# Nanobody variants against an Oligoflexus glutathione peroxidase

The binder covers a patch of glutathione peroxidase from Oligoflexus formed by one helix and two neighbouring loop segments. Glutamates and an aspartate give the patch acidic stretches, lysines and an arginine add positive charge, and leucines and a phenylalanine offer nonpolar surface.

Target sequence: MKNLVLALTLMLSSASGLSSEKFHALKYTSIQGKEQSLSAWQGKVLLVVNTASECGYTSQYEGLEKLHKKYQAKGFTVIGFPSPSFDQELKTDKEVAEFCKLRYGVTFPLAKRVSVKGKDIDPVFDYLTRNAPEKGAVKWNFEKFLVDRKGRVVGRYPSSVKPEELATAIEKQLQ

Starting nanobody (VHH) sequence: QVQLQESGGGLVQPGGSLRLSCAASGTILSRGILGWYRQAPGKERELVASITSDGFTIYAESVEGRFTISRDNVKNTLYLQMNSLKPEDTAMYYCRDLKRGSWGQGTQVTVSS

Co-folded model of the target and the binder:
């Protein structure tokens, strides 16, 4: 038998490892201006959400904070990505951070303001929208992407799905 | 073009009161998140208070209970009622439209005996 069997085995291994490494190799800049690697959350379940401060869904920050606190000890984190892409975000990162803390008591990580669609799309959102079960551009504020412990995008939820509705899906990934 | 003009600053004794006004032209204040900021000499501008389009108010810890932000949609004017003033409240006070990023020119508040 030729070395073809060995090559086939390596391809199967590579496909799984590459998917996990690609997501966790991505970086974002925190709202405090610090570069962060998604590798810091390897082995954790993530809910990644594009957010805004002047949106009809902005009250969802409350439910997101509750999910974060409820499941954080079990290996879950919410990560918010504030975005001006839909013209409903504040002008500066400092103002967004102050608003989230003072209005909603947000303790989960926030990125700096980034684009979540179009030519200048942030690399994290480019990855999420290409690898989610339902592919395609983010359509509005407060879309949610559920990422499993291996970095696979296992769920995508539109703006109208409240954070409270995600508990069962999160618990399934934490098992 | 959006223009914001603050007024109502001045010299006041500790424990006194002032009411700041911010008149706007070229925009409708009722549609945005608006704020008052202040800058003491040698310091960065800091948030004092803000008000959302639905009327929710946010205050810096240092002024909570002493200052009141409000908005008059008919006059298109933002207000800051400043009570129980302290020397550490001495600063240039600025009105800001947080969504558009616009600033007023500022009004000086000086609290000294």
């Amino acid at each position: 038998m030729k070395n073809l069997v060995l090559a086939l085995t390596l391809m199967l291994s590579s496909a799984s490892g590459l998917s996990s490494e690609k997501f966790h190799a991505l970086k974002y800049t925190s709202i405090q201006g610090k570069e962060q690697s998604l590798s810091a959350w390897q082995g954790k379940v993530l809910l990644v959400v594009n957010t805004a401060s002047e949106c009809g869904y902005t009250s969802q920050y409350e439910g997101l904070e509750k999910l974060h606190k409820k499941y954080q000890a079990k290996g879950f984190t919410v990560i918010g990505f504030p975005s001006p892409s839909f013209d409903q975000e504040l002008k500066t990162d400092k103002e967004v951070a102050e608003f989230c803390k003072l209005r909603y008591g947000v303790t989960f990580p926030l990125a700096k303001r980034v684009s979540v669609k179009g030519k200048d799309i942030d690399p994290v959102f480019d990855y999420l929208t290409r690898n989610a079960p339902e592919k395609g551009a983010v359509k509005w504020n407060f879309e949610k992407f559920l990422v499993d412990r291996k970095g696979r995008v296992v769920g995508r939820y539109p703006s109208s799905v409240k954070p409270e509705e995600l508990a069962t899906a999160i618990e399934k990934q934490l098992q | 073009q959006v223009q914001l003009q603050e007024s109502g600053g001045g010299l006041v004794q500790p424990g006194g009161s002032l009411r700041l006004s911010c008149a706007a032209s070229g925009t409708i204040l009722s549609r945005g998140i608006l704020g008052w900021y202040r800058q003491a000499p040698g310091k960065e501008r800091e948030l004092v208070a803000s008000i959302t389009s639905d009327g929710f108010t946010i205050y810096a810890e240092s002024v909570e209970g002493r200052f009141t932000i409000s908005r008059d949609n008919v006059k298109n004017t933002l207000y800051l009622q400043m009570n129980s003033l302290k020397p550490e409240d001495t600063a240039m006070y600025y009105c800001r439209d947080l969504k558009r990023g616009s600033w007023g020119q500022g009004t000086q508040v000086t609290v000294s005996s």

All structures and effects on binding described here are computed by a structure prediction model, not measured in the laboratory. Numbering is sequential along each chain and follows no antibody scheme.

In the starting model, the binder's CDR1 lies against target Glu54, Leu90 and Phe99, while CDR2 meets target Phe99, Leu102 and Arg103 on the helix. CDR3 reaches target Glu54, Glu95 and the loop around Lys91. Each variant is compared with the parent, meaning the best design so far.

## 1. Gly101Ser

Replacing the binder's Gly101 with serine is predicted to weaken binding. This CDR3 glycine only grazes target Lys91, and the variant cannot be placed reliably on the target. So slight a contact explains little, but the loop may need the compactness or backbone freedom of glycine. The starting design remains the parent.

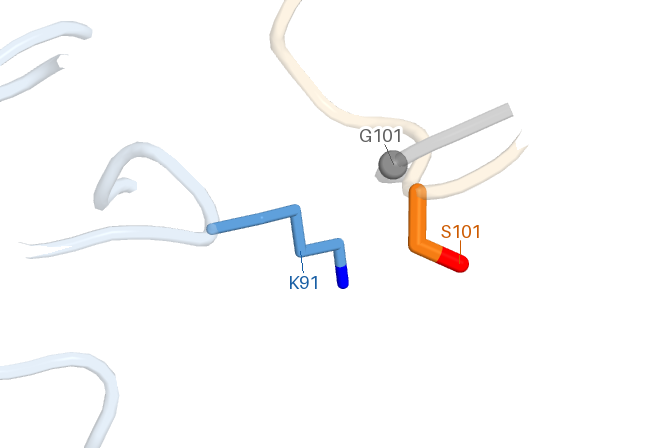
Gly101Ser near target Lys91, with the old side chain in gray, the new one in orange and target residues in blue. Only one of the repeated predictions is pictured each time, with dashes for its possible hydrogen bonds; only those that persist from model to model count as bonds in the text.

## 2. Leu98Arg

Predicted affinity decreases with Leu98Arg in CDR3. The parent's leucine rests on target Leu90 and Glu95, and its backbone hydrogen-bonds to that of target Lys91. Arginine could in principle pair with the glutamate, yet no dependable binding arrangement emerges. Giving up nonpolar contact with target Leu90 may cost more than the charge returns. Leucine stays.

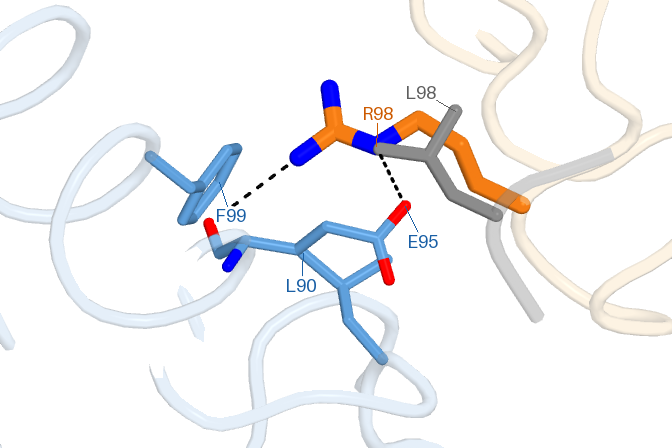
Leu98Arg with target Leu90, Glu95 and Phe99.

## 3. Gly32Leu

Gly32Leu, in CDR1, is predicted to be damaging. The glycine makes only a marginal contact with target Glu54, and with leucine the model is unsure where the binder sits. The contacts offer no explanation, and the parent is unchanged.

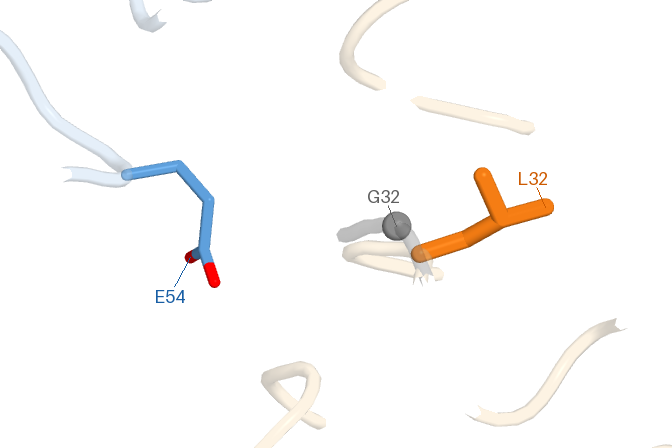
Gly32Leu beside target Glu54.

## 4. Arg96Lys

Arg96Lys is predicted to be tolerated, with no clear gain or loss. In CDR3, Arg96 both leans on target Glu95 and forms a salt bridge with it. Lysine keeps only the salt bridge. Elsewhere, the hydrogen bond from framework Tyr37 to target Glu95 disappears, as does the backbone bond from Leu98 to target Lys91. The shared positive charge may be what matters most here. The parent keeps arginine.

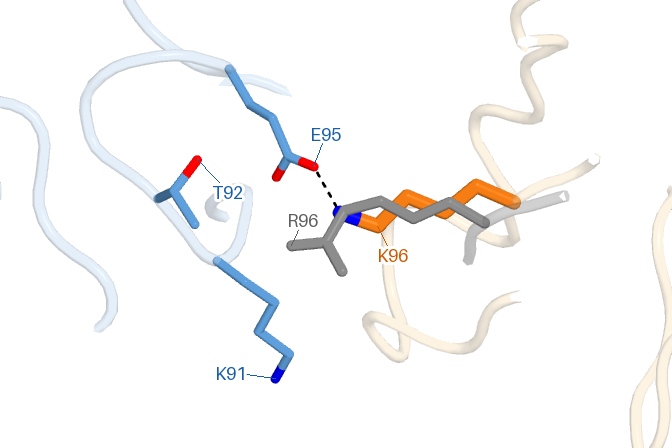
Arg96Lys with target Lys91, Thr92 and Glu95.

## 5. Ile58Val

Shortening Ile58 to valine is predicted to weaken binding. This CDR2 isoleucine nestles against Phe99, Leu102 and Arg103 of the target helix. Valine has the same branching but one carbon less, and the modelled complex becomes uncertain. The lost reach may leave the helix surface poorly covered. The replacement is dropped.

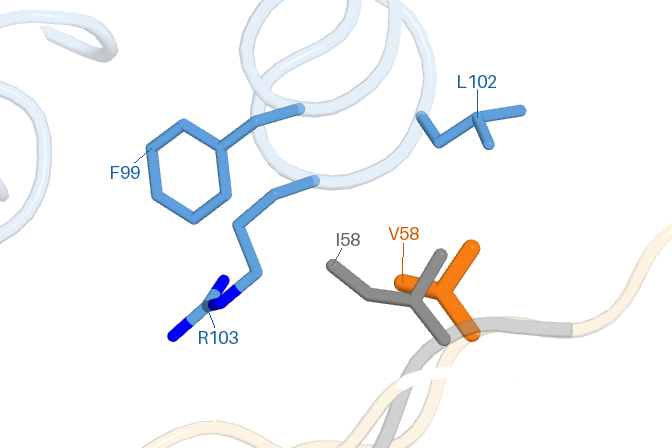
Ile58Val facing target Phe99, Leu102 and Arg103.

## 6. Ile58Leu

With leucine at position 58, predicted affinity decreases. Leucine matches isoleucine in size and hydrophobicity but branches one carbon farther from the backbone, and no trustworthy pose replaces the parent's fit against the target helix. Together with valine, this suggests that the position depends on shape as well as nonpolar character. Ile58 stays.

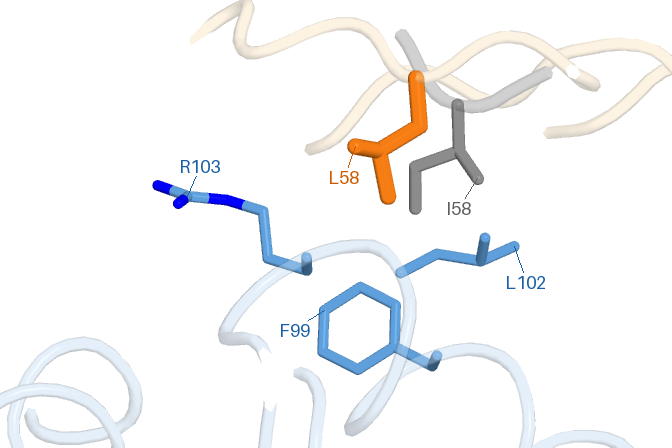
Ile58Leu facing target Phe99, Leu102 and Arg103.

## 7. Phe56Tyr

Phe56Tyr in CDR2 is predicted to strengthen binding greatly. Both rings lie against target Arg103, and the added hydroxyl gains no identified hydrogen bond. The model even loses the Tyr37 bond to target Glu95, the close packing of Arg96 on that glutamate, and the backbone bond from Leu98 to target Lys91.

These contacts do not account for the gain. One possibility is that the more polar ring of tyrosine is a better neighbour for a charged arginine. This variant becomes the parent.

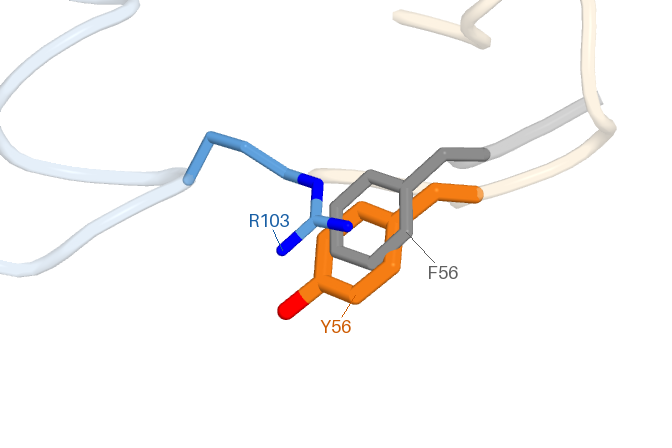
Phe56Tyr against target Arg103.

## 8. Lys99Arg

Lys99Arg is predicted to be advantageous. The CDR3 lysine formed a salt bridge with target Glu54 in the starting model, but in the current parent it merely rests against it. Arginine keeps that contact, restores the salt bridge and adds a hydrogen bond from its backbone to target Lys91. Its broad guanidinium group probably offers the acidic loop more hydrogen-bonding options than the single amine of lysine. Arg99 joins Tyr56 in the new parent.

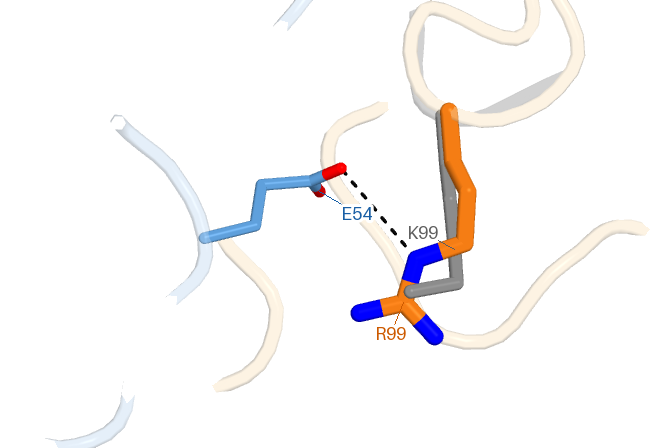
Lys99Arg beside target Glu54.

## 9. Leu98Lys

Predicted affinity decreases when Leu98 becomes lysine. The lysine still lies along target Glu95 and recovers the backbone bond to target Lys91, but it leaves target Leu90 and forms no salt bridge.

The surrounding interface shifts too. Binder Ile33 gains contact with target Ser53, Thr52 meets target Phe99, and Tyr37 bonds again to target Glu95. Meanwhile, framework Arg45 loses its backbone hydrogen bond to target Lys94, and Ile58 parts from target Arg103. In this parent, the lost contacts appear to outweigh the new ones. Leu98 is retained.

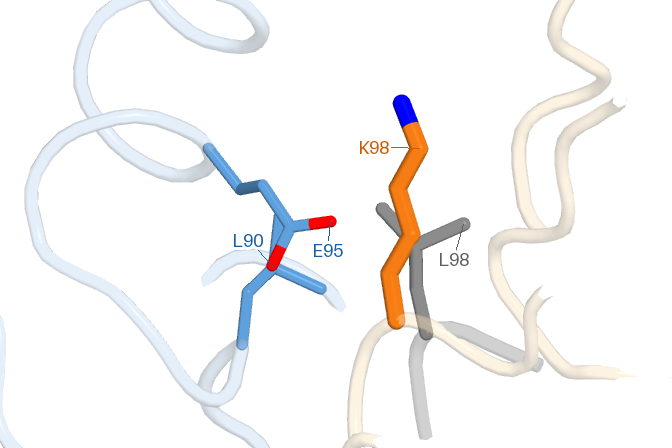
Leu98Lys with target Leu90 and Glu95.

## 10. Ile33Arg + Ile58Trp + Arg99Asn

Together, Ile33Arg + Ile58Trp + Arg99Asn are predicted to be severely damaging. In the parent, Ile33 touches target Glu54, Leu90 and Phe99, Ile58 touches target Leu102 and Arg103, and Arg99 pairs with target Glu54. The variant has no credible placement on the target.

It puts charge into a largely nonpolar contact, adds bulk against the helix and removes a salt-bridging side chain. Any of these could contribute, and their effects cannot be separated. None is carried forward.

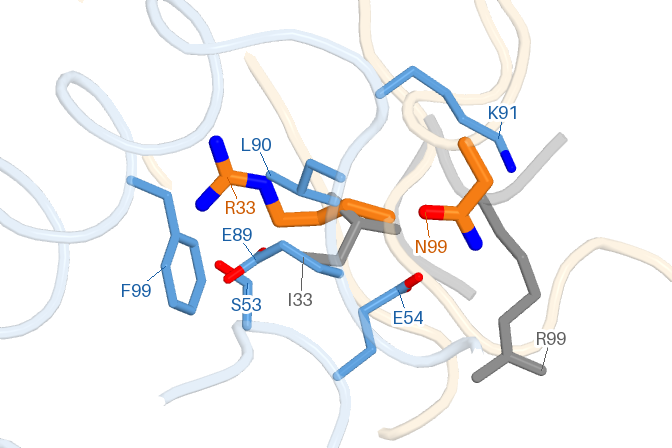
Ile33Arg and Arg99Asn, laid onto the parent's pose, with target Ser53, Glu54, Glu89, Leu90, Lys91 and Phe99.

## 11. Gly32Phe + Ile33Met + Leu98Lys

Predicted affinity increases with Gly32Phe + Ile33Met + Leu98Lys. Phe32, like the glycine, hardly reaches target Glu54. Met33 preserves the backbone hydrogen bond to target Glu54 and the packing on target Glu54, Leu90 and Phe99. Lys98 again leaves target Leu90, stays on Glu95 and bonds backbone to backbone with Lys91.

Elsewhere, Tyr37 gains hydrogen bonds to target Glu95 and Glu98, Arg99 bonds to the backbone of target Asp87, and Ile58 loses target Arg103. Since Leu98Lys alone is predicted to be damaging, its effect seems to depend on CDR1, though this variant cannot show which replacement there matters. All three enter the new parent.

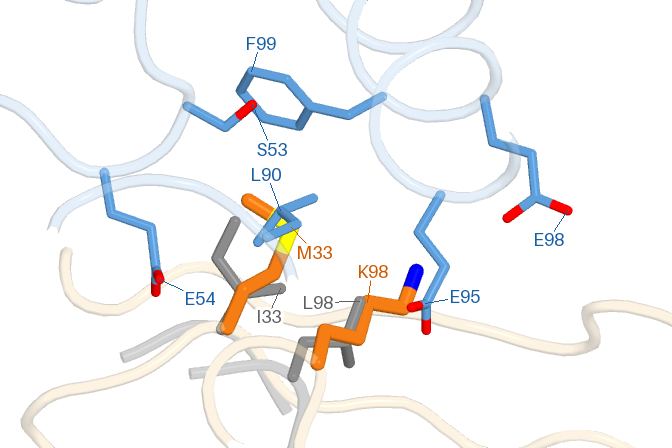
Ile33Met and Leu98Lys with target Ser53, Glu54, Leu90, Glu95, Glu98 and Phe99.

## 12. Arg100Asp

Arg100Asp is predicted to weaken binding sharply. Either side chain at this CDR3 position only brushes target Lys91, so direct contacts do not explain the loss. Reversing the charge may cause longer-range repulsion from the target's acidic residues, or disturb the loop that presents Lys98 and Arg99. Arg100 stays.

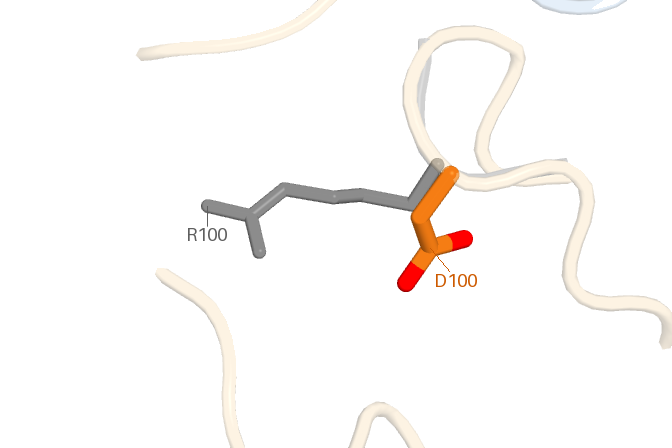
Arg100Asp, with no target residue close enough to be drawn.

## 13. Phe32Gly

Returning Phe32 to glycine leaves predicted affinity about the same. Both residues sit at the fringe of target Glu54. Hydrogen bonds from Tyr37 to target Glu95, Lys98 to target Lys91 and Arg99 to target Asp87 vanish without a clear penalty.

The phenyl ring therefore seems dispensable. This sequence also differs from variant 9 only by Ile33Met, which points to methionine as the helpful change when Lys98 is present. Its flexible chain may adapt better to target Leu90 and Phe99. With no gain from the reversal, the parent keeps Phe32.

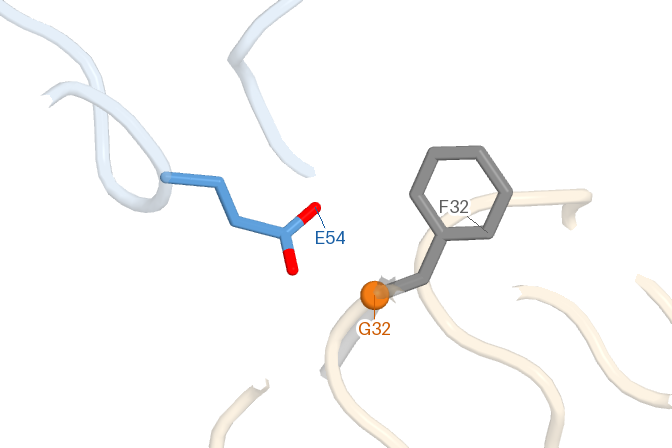
Phe32Gly beside target Glu54.

## 14. Ile58Tyr

A large decrease in predicted affinity follows Ile58Tyr. The parent's isoleucine now rests only on target Leu102, and with tyrosine the model settles on no convincing complex. Smaller, differently branched and aromatic side chains have all fared worse here, which suggests a close match between isoleucine and the helix. The parent is unchanged.

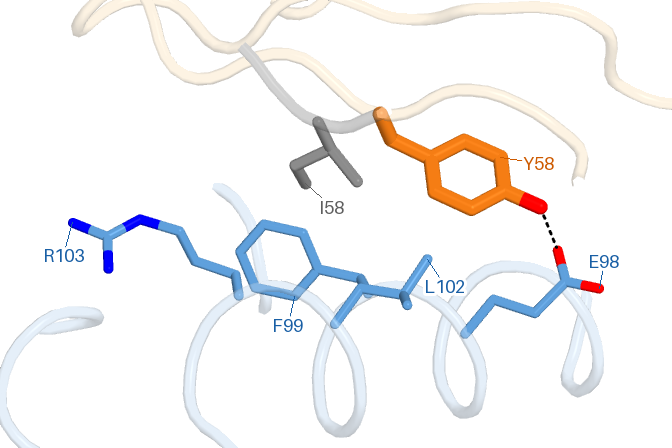
Ile58Tyr with target Glu98, Phe99, Leu102 and Arg103.

## 15. Arg99His

Histidine in place of Arg99 is predicted to be tolerated, with binding essentially unchanged. In the parent's model, arginine lies against target Glu54 and Gln88, forms salt bridges with Glu54 and Asp87, and bonds to the Asp87 backbone. Histidine instead touches and hydrogen-bonds to both acids, and also bonds to the backbone of target Glu89. Well-placed hydrogen bonds can apparently stand in for ion pairs in this loop. Arginine is retained.

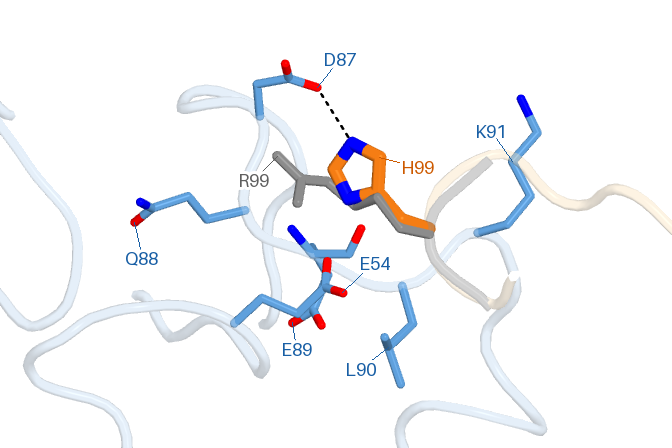
Arg99His among target Glu54, Asp87, Gln88, Glu89, Leu90 and Lys91.

## 16. Gly101Asp

Gly101Asp is predicted to be strongly damaging. The glycine has only a glancing contact with target Lys91, and although aspartate might seem a natural partner for lysine, the variant's position on the target is unresolved. Neutral serine also fares worse than glycine, so charge is unlikely to be the whole cause, and a need for glycine's small size or flexibility fits both results. The replacement is dropped.

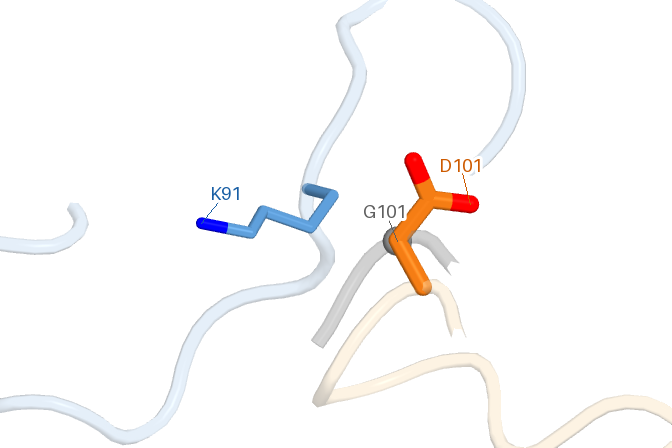
Gly101Asp near target Lys91.

## The resulting design

The best design is variant 11, which differs from the start by Gly32Phe + Ile33Met + Phe56Tyr + Leu98Lys + Lys99Arg. It is predicted to bind far more strongly than the starting nanobody, and its interface is modelled with confidence.

Final sequence: QVQLQESGGGLVQPGGSLRLSCAASGTILSRFMLGWYRQAPGKERELVASITSDGYTIYAESVEGRFTISRDNVKNTLYLQMNSLKPEDTAMYYCRDKRRGSWGQGTQVTVSS

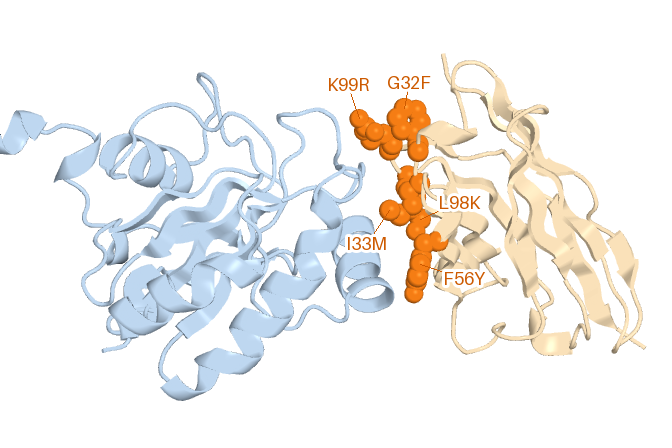
The whole final complex, with the target in pale blue, the binder in pale orange and side chains that differ from the start as orange spheres.

## What this target wants from a binder

Along the target helix, the predictions favor tyrosine at binder position 56 against Arg103, and isoleucine at 58 against Leu102. Target Leu90 and Phe99 suit a nonpolar side chain at 33, with methionine preferred when 98 is lysine. That lysine is favored only alongside Met33, which was never tried with Leu98.

For the target's acidic groups, the predictions favor positive or hydrogen-bonding partners. Arginine or lysine at binder position 96 pairs with Glu95, and arginine or histidine at 99 engages Glu54 and Asp87. Framework Tyr37 bonds to target Glu95 and Glu98, although its contacts come and go without tracking the outcomes.

The predictions argue against valine, leucine or tyrosine at 58, against arginine or lysine at 98 while 33 is isoleucine, and against leucine at 32 in the starting design, although glycine and phenylalanine both serve there later. They also favor keeping Arg100 and Gly101, and especially avoiding aspartate at either, even though these residues make almost no contact with the target.